# Nanobody design review: CyaY

The target is the iron-sulfur cluster assembly protein CyaY from Pseudomonadota.

Target sequence: MDESEFNQKVDELLTTIEDIIDEIIEEQDLDIDFETAGGILTLQFEDSSRIIINRQTPLRQIWVATRSGGFHFAFHPENNQWREEKTGAELFAELSRHCSASAGNDVVLEV

Starting nanobody, numbered sequentially along the chain: QVQLVESGGGLVQAGGSLRLSCAASGSISRILLMGWYRQAPGKQREVVATSTRRGGTLYADSVKGRFTISRDNDKNTVDLQMNNLKPEDTADYYCRARILTSDRPYGFYWGQGTQVTVSS

Structure prediction before any mutation:
């Protein structure tokens, strides 16, 4: 995947995550703030924890930082999913788990 | 109750085009995420394209540049314009939506599907 394709795919991903989070906030009346600046998406929770989603363009990876650690995801075209390099965990499932823990409520980022 | 109904499937020659449409009806307060999924014979169901209420889109890598998802929030419809169709696009195509009803905060609903066959 070349740099241009990677950046477009990440832009689409971040936009979709933002839209889903905004829908969940409205649907569930949650206190989650989010901001995308300089291509970095930051989620801020009421308990002061953060989830940061940043691109690592030279590596063609997404870096996700949470209070429990940092995780790297690569795109797998065979199933159209972003998967963590060490475990194979799917990105939206992992974001759901971390967001739910921080929000103290079920936060499902499903596509 | 809530129903999703797909239309627009059929037989088309490779290189041709089809437009699928999905209409949601029933006791609907709001429709959030909508999308198209497909299942080819002997394969797992896979995402084709999704559209958030605000217009965010995701596409399967195999259809990007050829397929376009669009929705009409006033009509509760989502369409999939499929161009430059290939035999590997042959599948049953399903509409899926995340819908808020008066009874529940949300739920996912599936249509019954519409068949697309692309001949070489």
């Amino acid at each position: 995947m070349d740099e241009s394709e990677f950046n477009q795919k990440v832009d689409e991903l971040l936009t979709t995550i933002e839209d889903i989070i905004d829908e969940i906030i409205e649907e569930q009346d949650l206190d989650i703030d989010f901001e995308t600046a300089g291509g970095i998406l930051t989620l801020q929770f009421e308990d002061s924890s953060r989830i940061i989603i940043n691109r690592q363009t030279p590596l063609r990876q997404i870096w996700v930082a949470t209070r429990s650690g940092g995780f790297h995801f690569a795109f797998h075209p065979e199933n159209n999913q972003w998967r963590e390099e060490k475990t194979g965990a799917e990105l939206f499932a992992e974001l759901s788990r971390h967001c739910s823990a921080s929000a103290g409520n079920d936060v499902v980022l499903e596509v | 109750q809530v129903q999703l109904v797909e239309s627009g499937g059929g037989l088309v020659q490779a290189g041709g085009s089809l437009r699928l449409s999905c209409a949601a009806s029933g006791s609907i307060s709001r429709i959030l995420l909508m999308g198209w999924y497909r299942q080819a014979p002997g394969k797992q169901r896979e995402v084709v394209a999704t559209s958030t209420r605000r217009g965010g889109t995701l596409y399967a890598d195999s259809v990007k540049g050829r397929f376009t998802i669009s929705r009409d929030n006033d009509k509760n419809t989502v369409d999939l314009q499929m161009n430059n169709l290939k035999p590997e696009d042959t599948a049953d195509y399903y509409c899926r939506a995340r819908i808020l009803t008066s009874d529940r905060p949300y739920g996912f609903y599936w249509g019954q599907g519409t068949q697309v066959t692309v001949s070489s």

All structures and binding outcomes here are computed predictions, with no measured affinities behind them.

## 1. L32H

L32H, in CDR1 of the nanobody, is predicted to impair binding relative to the starting design. The edit replaces a hydrophobic leucine with a more polar ring. Neither molecule settles into a reliable position on CyaY, so there are no contacts to explain the difference. The starting design remains the incumbent.

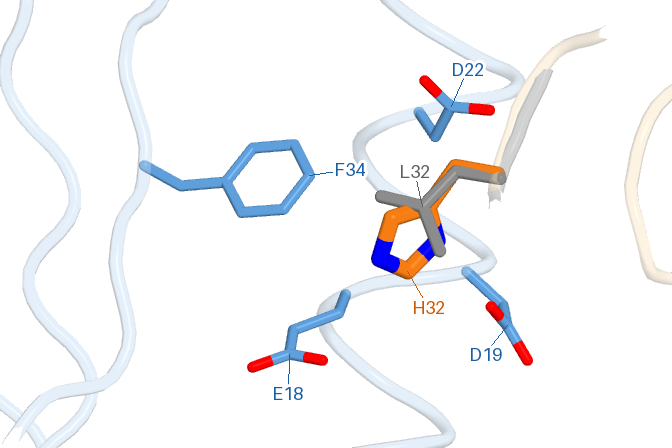
L32H is shown with the old binder laid onto the new pose, the old side chain in gray, the new one in orange and target residues E18, D19, D22 and F34 in blue. Only one of the repeated predictions is pictured each time, with dashes for its possible hydrogen bonds; only those that persist from model to model count as bonds in the text.

## 2. T52N

The CDR2 edit T52N gives a poorer predicted binder than the incumbent. Asparagine keeps the position polar but trades threonine's branched, hydroxyl-bearing side chain for a longer amide. The binding geometry is uncertain both before and after, which leaves the cause open. The edit is dropped.

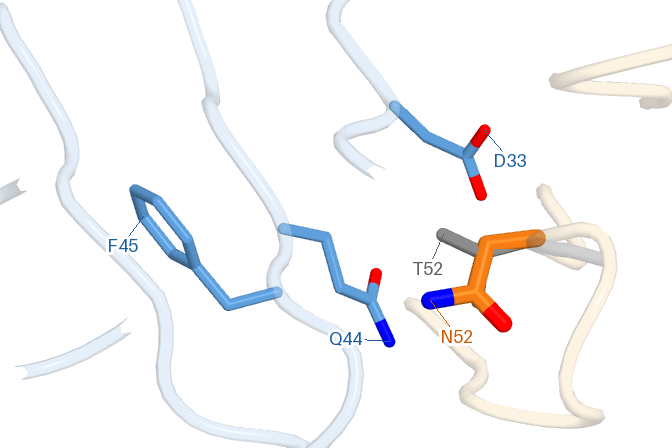
T52N is shown with target residues D33, Q44 and F45, with the old binder laid onto the new pose.

## 3. G55Y+R98K

For G55Y+R98K, the predicted effect is negative. The first edit puts a large ring on a flexible CDR2 glycine, and the second keeps a positive charge in CDR3 while giving up arginine's guanidinium group. This candidate also lacks a dependable placement, and the two effects cannot be separated. The incumbent stays.

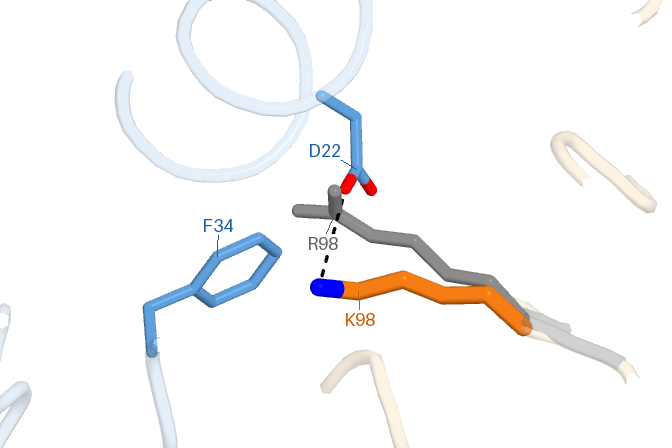
R98K is shown with target residues D22 and F34, with the old binder laid onto the new pose.

## 4. L32K

L32K is expected to reduce affinity. A lysine in CDR1 might seem a natural match for a protein as acidic as CyaY, but the added charge does not produce a well-defined complex. No specific contact can be blamed, and the incumbent keeps L32.

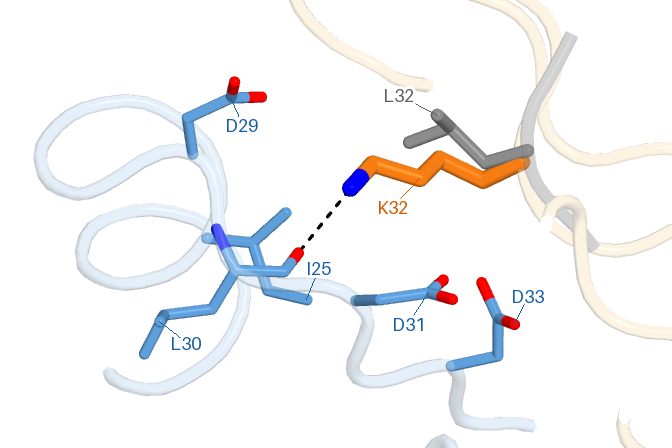
L32K is shown with target residues I25, D29, L30, D31 and D33, with the old binder laid onto the new pose.

## 5. T52V

With T52V, the nanobody is again a poorer predicted binder than the incumbent. Valine has nearly the shape of threonine but no hydroxyl. Since asparagine also falls short here, threonine's shape and polarity may both matter, although the unresolved geometry offers no way to check that inference. T52 is retained.

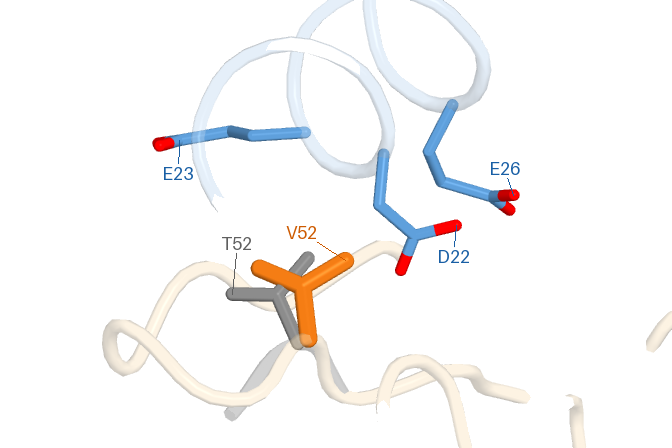
T52V is shown with target residues D22, E23 and E26, with the old binder laid onto the new pose.

## 6. Y106S

Y106S, in CDR3, is predicted to improve binding by a large margin. The nanobody now takes up a well-defined position on CyaY, where its S106 hydrogen-bonds to the target's helical E27 through both side-chain and backbone interactions.

A short side chain with a hydroxyl suits a carboxylate partner. Serine plausibly lets the loop come close to E27, whereas tyrosine holds its hydroxyl at the far end of a bulky ring. Because the old design has no trustworthy contacts to compare, this remains an inference. The candidate becomes the incumbent.

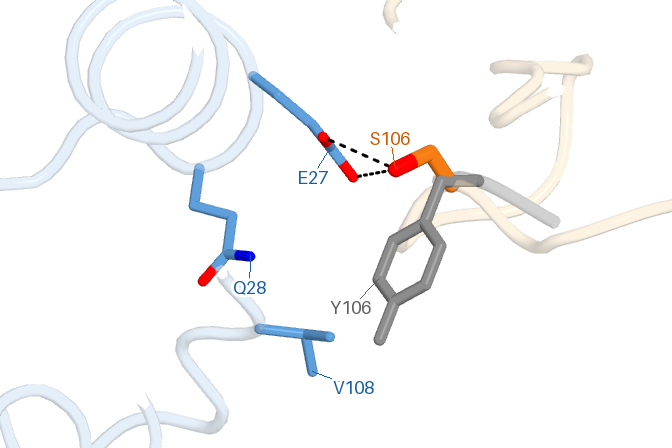
Y106S is shown with target residues E27, Q28 and V108.

## 7. L33I+F108W

The pair L33I+F108W is expected to reduce affinity relative to the new incumbent. In CDR1, isoleucine rests against the target's terminal V111, as leucine does. In CDR3, tryptophan preserves phenylalanine's packing against target E110 and adds a hydrogen bond to it.

Elsewhere, nanobody R98 gains a salt bridge to target E27 but stops packing against target I24, and nanobody L100 loses its contact with E27. The lost packing may outweigh the new polar interactions, but this comparison does not show which edit is responsible. Neither is carried forward from this candidate.

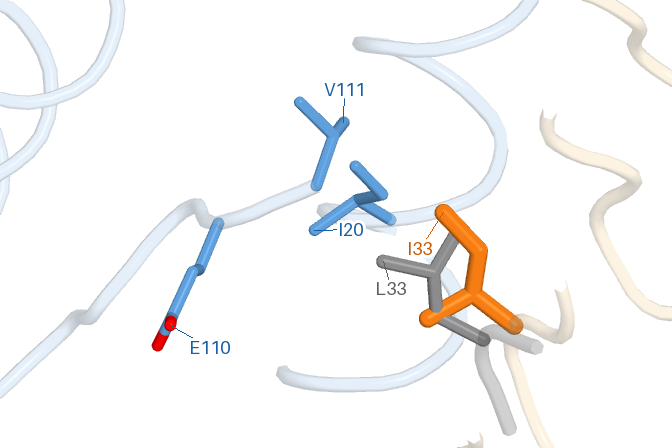
L33I is shown with target residues I20, E110 and V111.

## 8. L32F+F108W

L32F+F108W is expected to enhance affinity. Where nanobody L32 touches only target E23, F32 lies across E23, E26 and E27. A flat ring can cover the methylene groups of neighboring glutamates while leaving their charges exposed. Nanobody W108 again packs against target E110 and hydrogen-bonds to it, as an indole NH is well equipped to do.

The rest of the interface shifts too. Nanobody L33 gains packing against target I20 and a backbone hydrogen bond to E23, while nanobody R54 forms a salt bridge with target D19. Nanobody Y37 and R96 lose their hydrogen bonds to the backbone of target V111, and nanobody A60 leaves target N80.

F108W also appears in candidate 7, so the contrast points to the CDR1 choices, F32 and L33, without establishing what tryptophan contributes by itself. Both edits enter the incumbent.

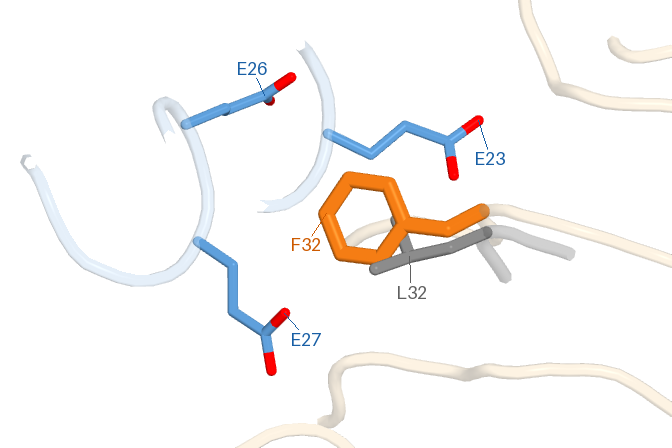
L32F is shown with target residues E23, E26 and E27.

## 9. W108I

The predicted effect of W108I is negative. Isoleucine only grazes target E110 and cannot supply the hydrogen bond that tryptophan makes. Farther away, nanobody L33, R54 and L58 lose their contacts with target I20, D19 and L13, respectively.

New hydrogen bonds, from nanobody R98 to the backbone of target V108 and a backbone bond between nanobody S106 and target E27, evidently do not compensate. This single edit suggests that a large ring at position 108 helps seat the wider interface. The incumbent keeps W108.

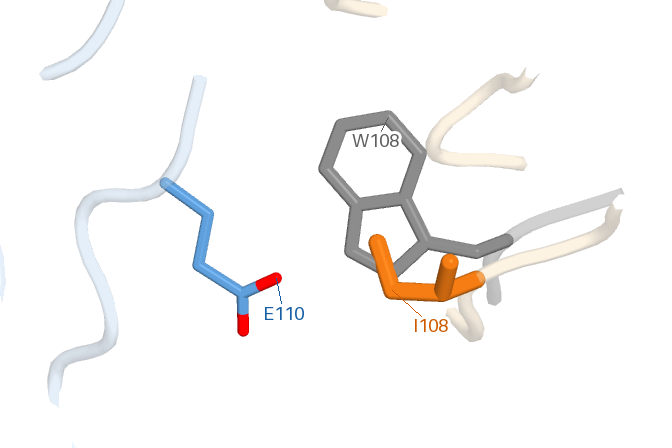
W108I is shown with target residue E110.

## 10. L58E+S106N

L58E+S106N is a much poorer predicted binder. In the incumbent, CDR2 residue L58 packs against target E12, L13 and T16, and S106 both packs against and hydrogen-bonds to target E27. The candidate no longer has a reliable binding position at all.

Glutamate would bring a negative charge to a partly hydrophobic patch beside target E12, and asparagine may be too long to reproduce serine's geometry. Either change could cause the loss, and both are discarded.

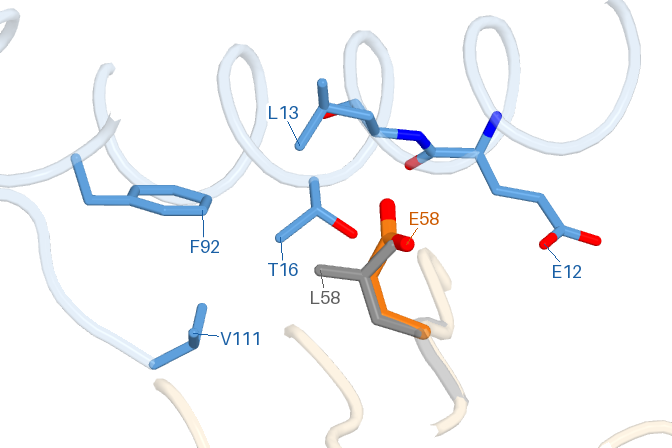
L58E is shown with target residues E12, L13, T16, F92 and V111, with the variant laid onto the earlier design's pose.

## 11. T50I+S106K

T50I+S106K is predicted to impair binding severely. At CDR2 position 50, isoleucine packs against target V111 just as threonine does. At position 106, lysine still touches target E27, but the hydrogen bond disappears and no salt bridge replaces it.

Nanobody F32 also loses target E26, L33 loses its backbone hydrogen bond to target E23, and L58 loses target L13. An opposite charge nearby is apparently no substitute for a well-placed hydroxyl, though T50I may share the blame. The incumbent is unchanged.

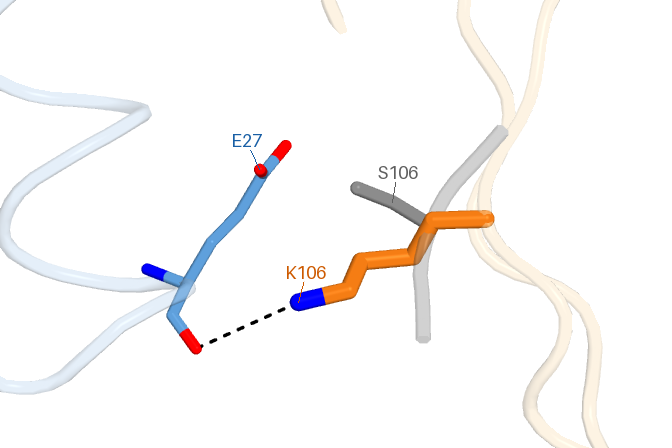
S106K is shown with target residue E27.

## 12. L58I

L58I is expected to reduce affinity sharply. Nanobody L58 spans target E12, L13 and T16, whereas I58 reaches only T16. The two side chains have the same atoms and similar hydrophobicity, but isoleucine branches closer to the backbone. The likely lesson is that this patch of helix needs leucine's particular shape, so a conservative substitution can still be costly. L58 stays.

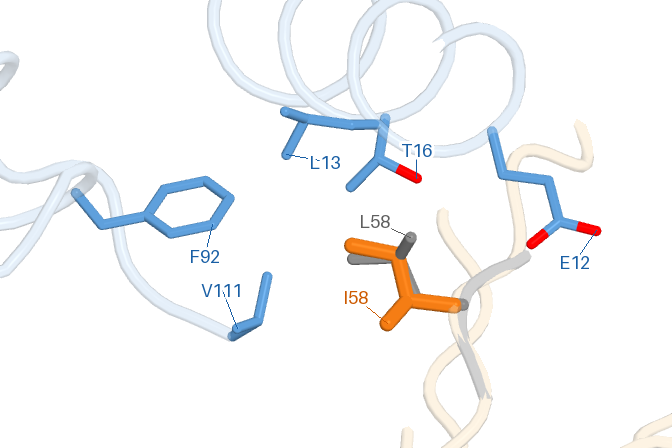
L58I is shown with target residues E12, L13, T16, F92 and V111.

## 13. S102G+S106Y

For S102G+S106Y, the predicted effect is strongly negative. CDR3 position 102 has no persistent contact with CyaY as either serine or glycine. The restored Y106 packs against target E27 without serine's hydrogen bond, and nanobody L33 loses its packing against target I20.

Together with candidate 6, which isolates the reverse edit, this makes tyrosine the more likely cause. Glycine could nevertheless contribute by loosening the loop. The incumbent retains both serines.

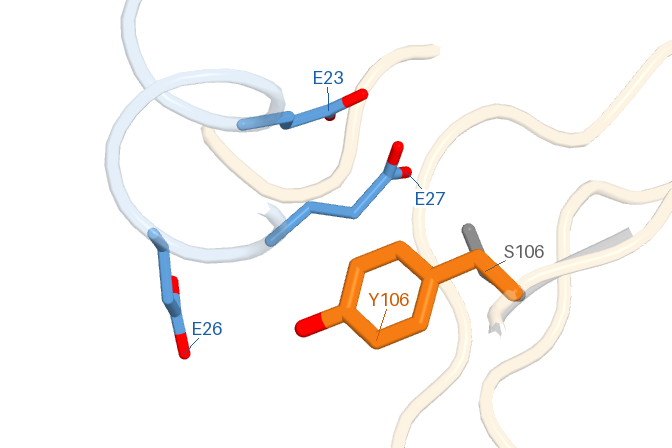
S106Y is shown with target residues E23, E26 and E27.

## 14. F32N+G56L

F32N+G56L is predicted to impair binding heavily. The incumbent's F32 covers target E23, E26 and E27, and its G56, in CDR2, makes a backbone hydrogen bond to target D19. With both replaced, the complex has no dependable geometry.

Asparagine offers much less packing surface than phenylalanine, and leucine may crowd a spot where the backbone approaches the target closely. These explanations cannot be told apart here, and neither edit is kept.

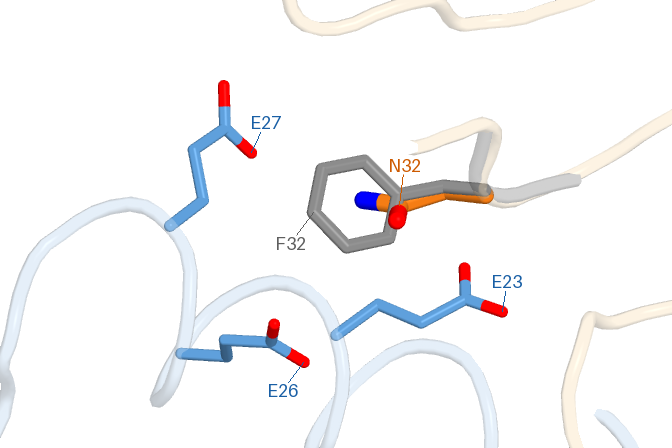
F32N is shown with target residues E23, E26 and E27, with the variant laid onto the earlier design's pose.

## 15. F32W

F32W makes a far poorer predicted binder. The packing of nanobody F32 across target E23, E26 and E27 gives way to an uncertain placement of the whole nanobody. As this is the only edit, aromatic character is clearly not sufficient at position 32. The wider fused ring may not fit the space that a single ring occupies, although no reliable structure shows a clash. The incumbent stands.

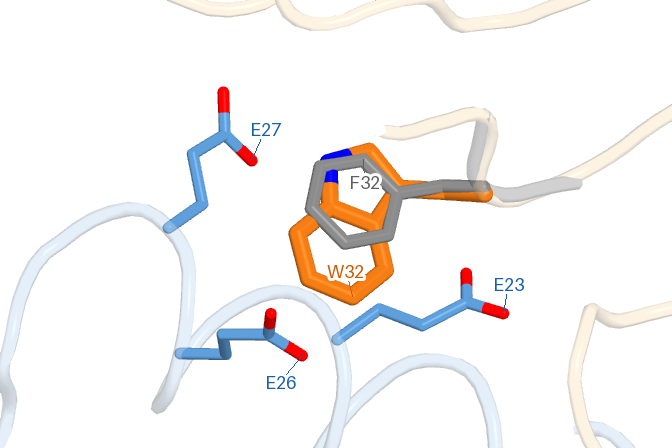
F32W is shown with target residues E23, E26 and E27, with the variant laid onto the earlier design's pose.

## 16. I31V+F32Y

I31V+F32Y is predicted to improve binding. CDR1 position 31 makes no lasting contact with the target before or after the edit. Nanobody Y32 preserves the packing across target E23, E26 and E27 and adds a hydrogen bond to E26.

Tyrosine keeps the width of phenylalanine's ring while offering a donor to a nearby carboxylate. That is the most direct explanation, but an indirect effect of I31V on the loop cannot be excluded. Both edits are carried forward.

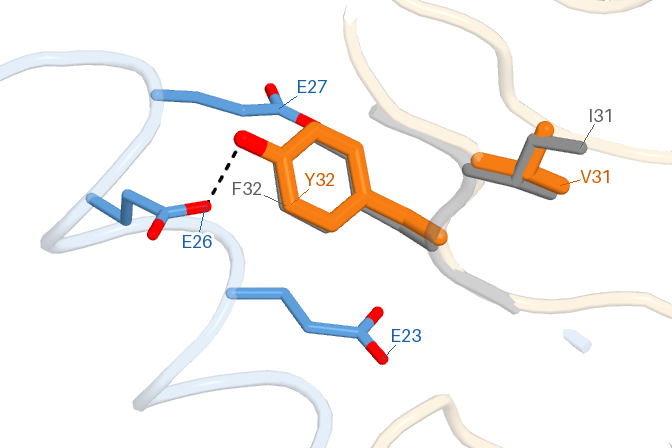
F32Y and I31V are shown with target residues E23, E26 and E27.

## The final design

Candidate 16 is the best overall and a far better predicted binder than the starting design, with a confidently modelled interface. It differs from the start by I31V+L32Y+Y106S+F108W.

Final sequence: QVQLVESGGGLVQAGGSLRLSCAASGSISRVYLMGWYRQAPGKQREVVATSTRRGGTLYADSVKGRFTISRDNDKNTVDLQMNNLKPEDTADYYCRARILTSDRPSGWYWGQGTQVTVSS

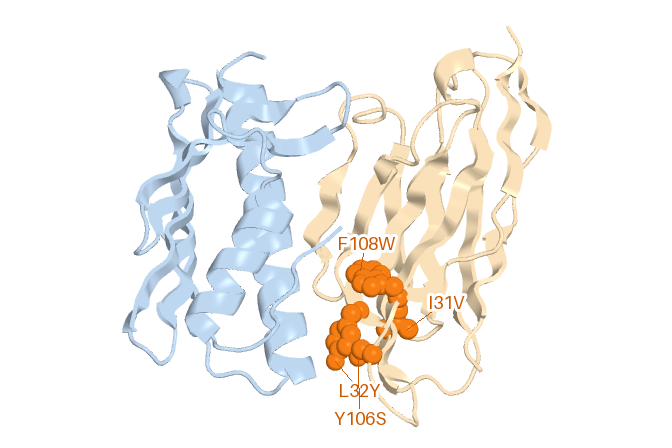
The whole final complex is shown with the target in pale blue, the binder in pale orange and the side chains that differ from the start as orange spheres.

## What CyaY wants from a binder

The predictions favor a binder that follows the acidic helical surface from target E12 to E27, combining fitted packing with hydrogen-bond donors and positive charges. Nanobody R30 forms a salt bridge with target E26, R54 with D19 and D22, R98 with E27, and framework K64 with E12. Nanobody T52 and the G56 backbone hydrogen-bond to target D19, while the L33 and R53 backbones engage target E23. At the edge, framework D61 pairs with target K9 and contacts F75 and N80.

The favored packing residues are a single aromatic ring at nanobody position 32, preferably tyrosine, across target E23, E26 and E27, and leucines at 33 and 58, against target I20 and the E12, L13 and T16 patch, respectively. At the target's C terminus, nanobody W108 supplies a ring and a donor for E110, R96 forms a salt bridge with the same glutamate, and Y37 packs against V111. Serine is favored at nanobody position 106, where it brings a large predicted gain, although its bond to target E27 is not among the final model's contacts.

The single edits argue against tryptophan, histidine or lysine at nanobody position 32, asparagine or valine at 52, isoleucine at 58 or 108, and tyrosine at 106, with the histidine, lysine and position 52 results coming from the poorly placed starting design. Asparagine at 32, isoleucine at 33, leucine at 56, glutamate at 58, and lysine or asparagine at 106 are suspect, but appear only in paired edits. Acidic as this target is, the predictions favor side chains of the right shape and reach over positive charge added for its own sake.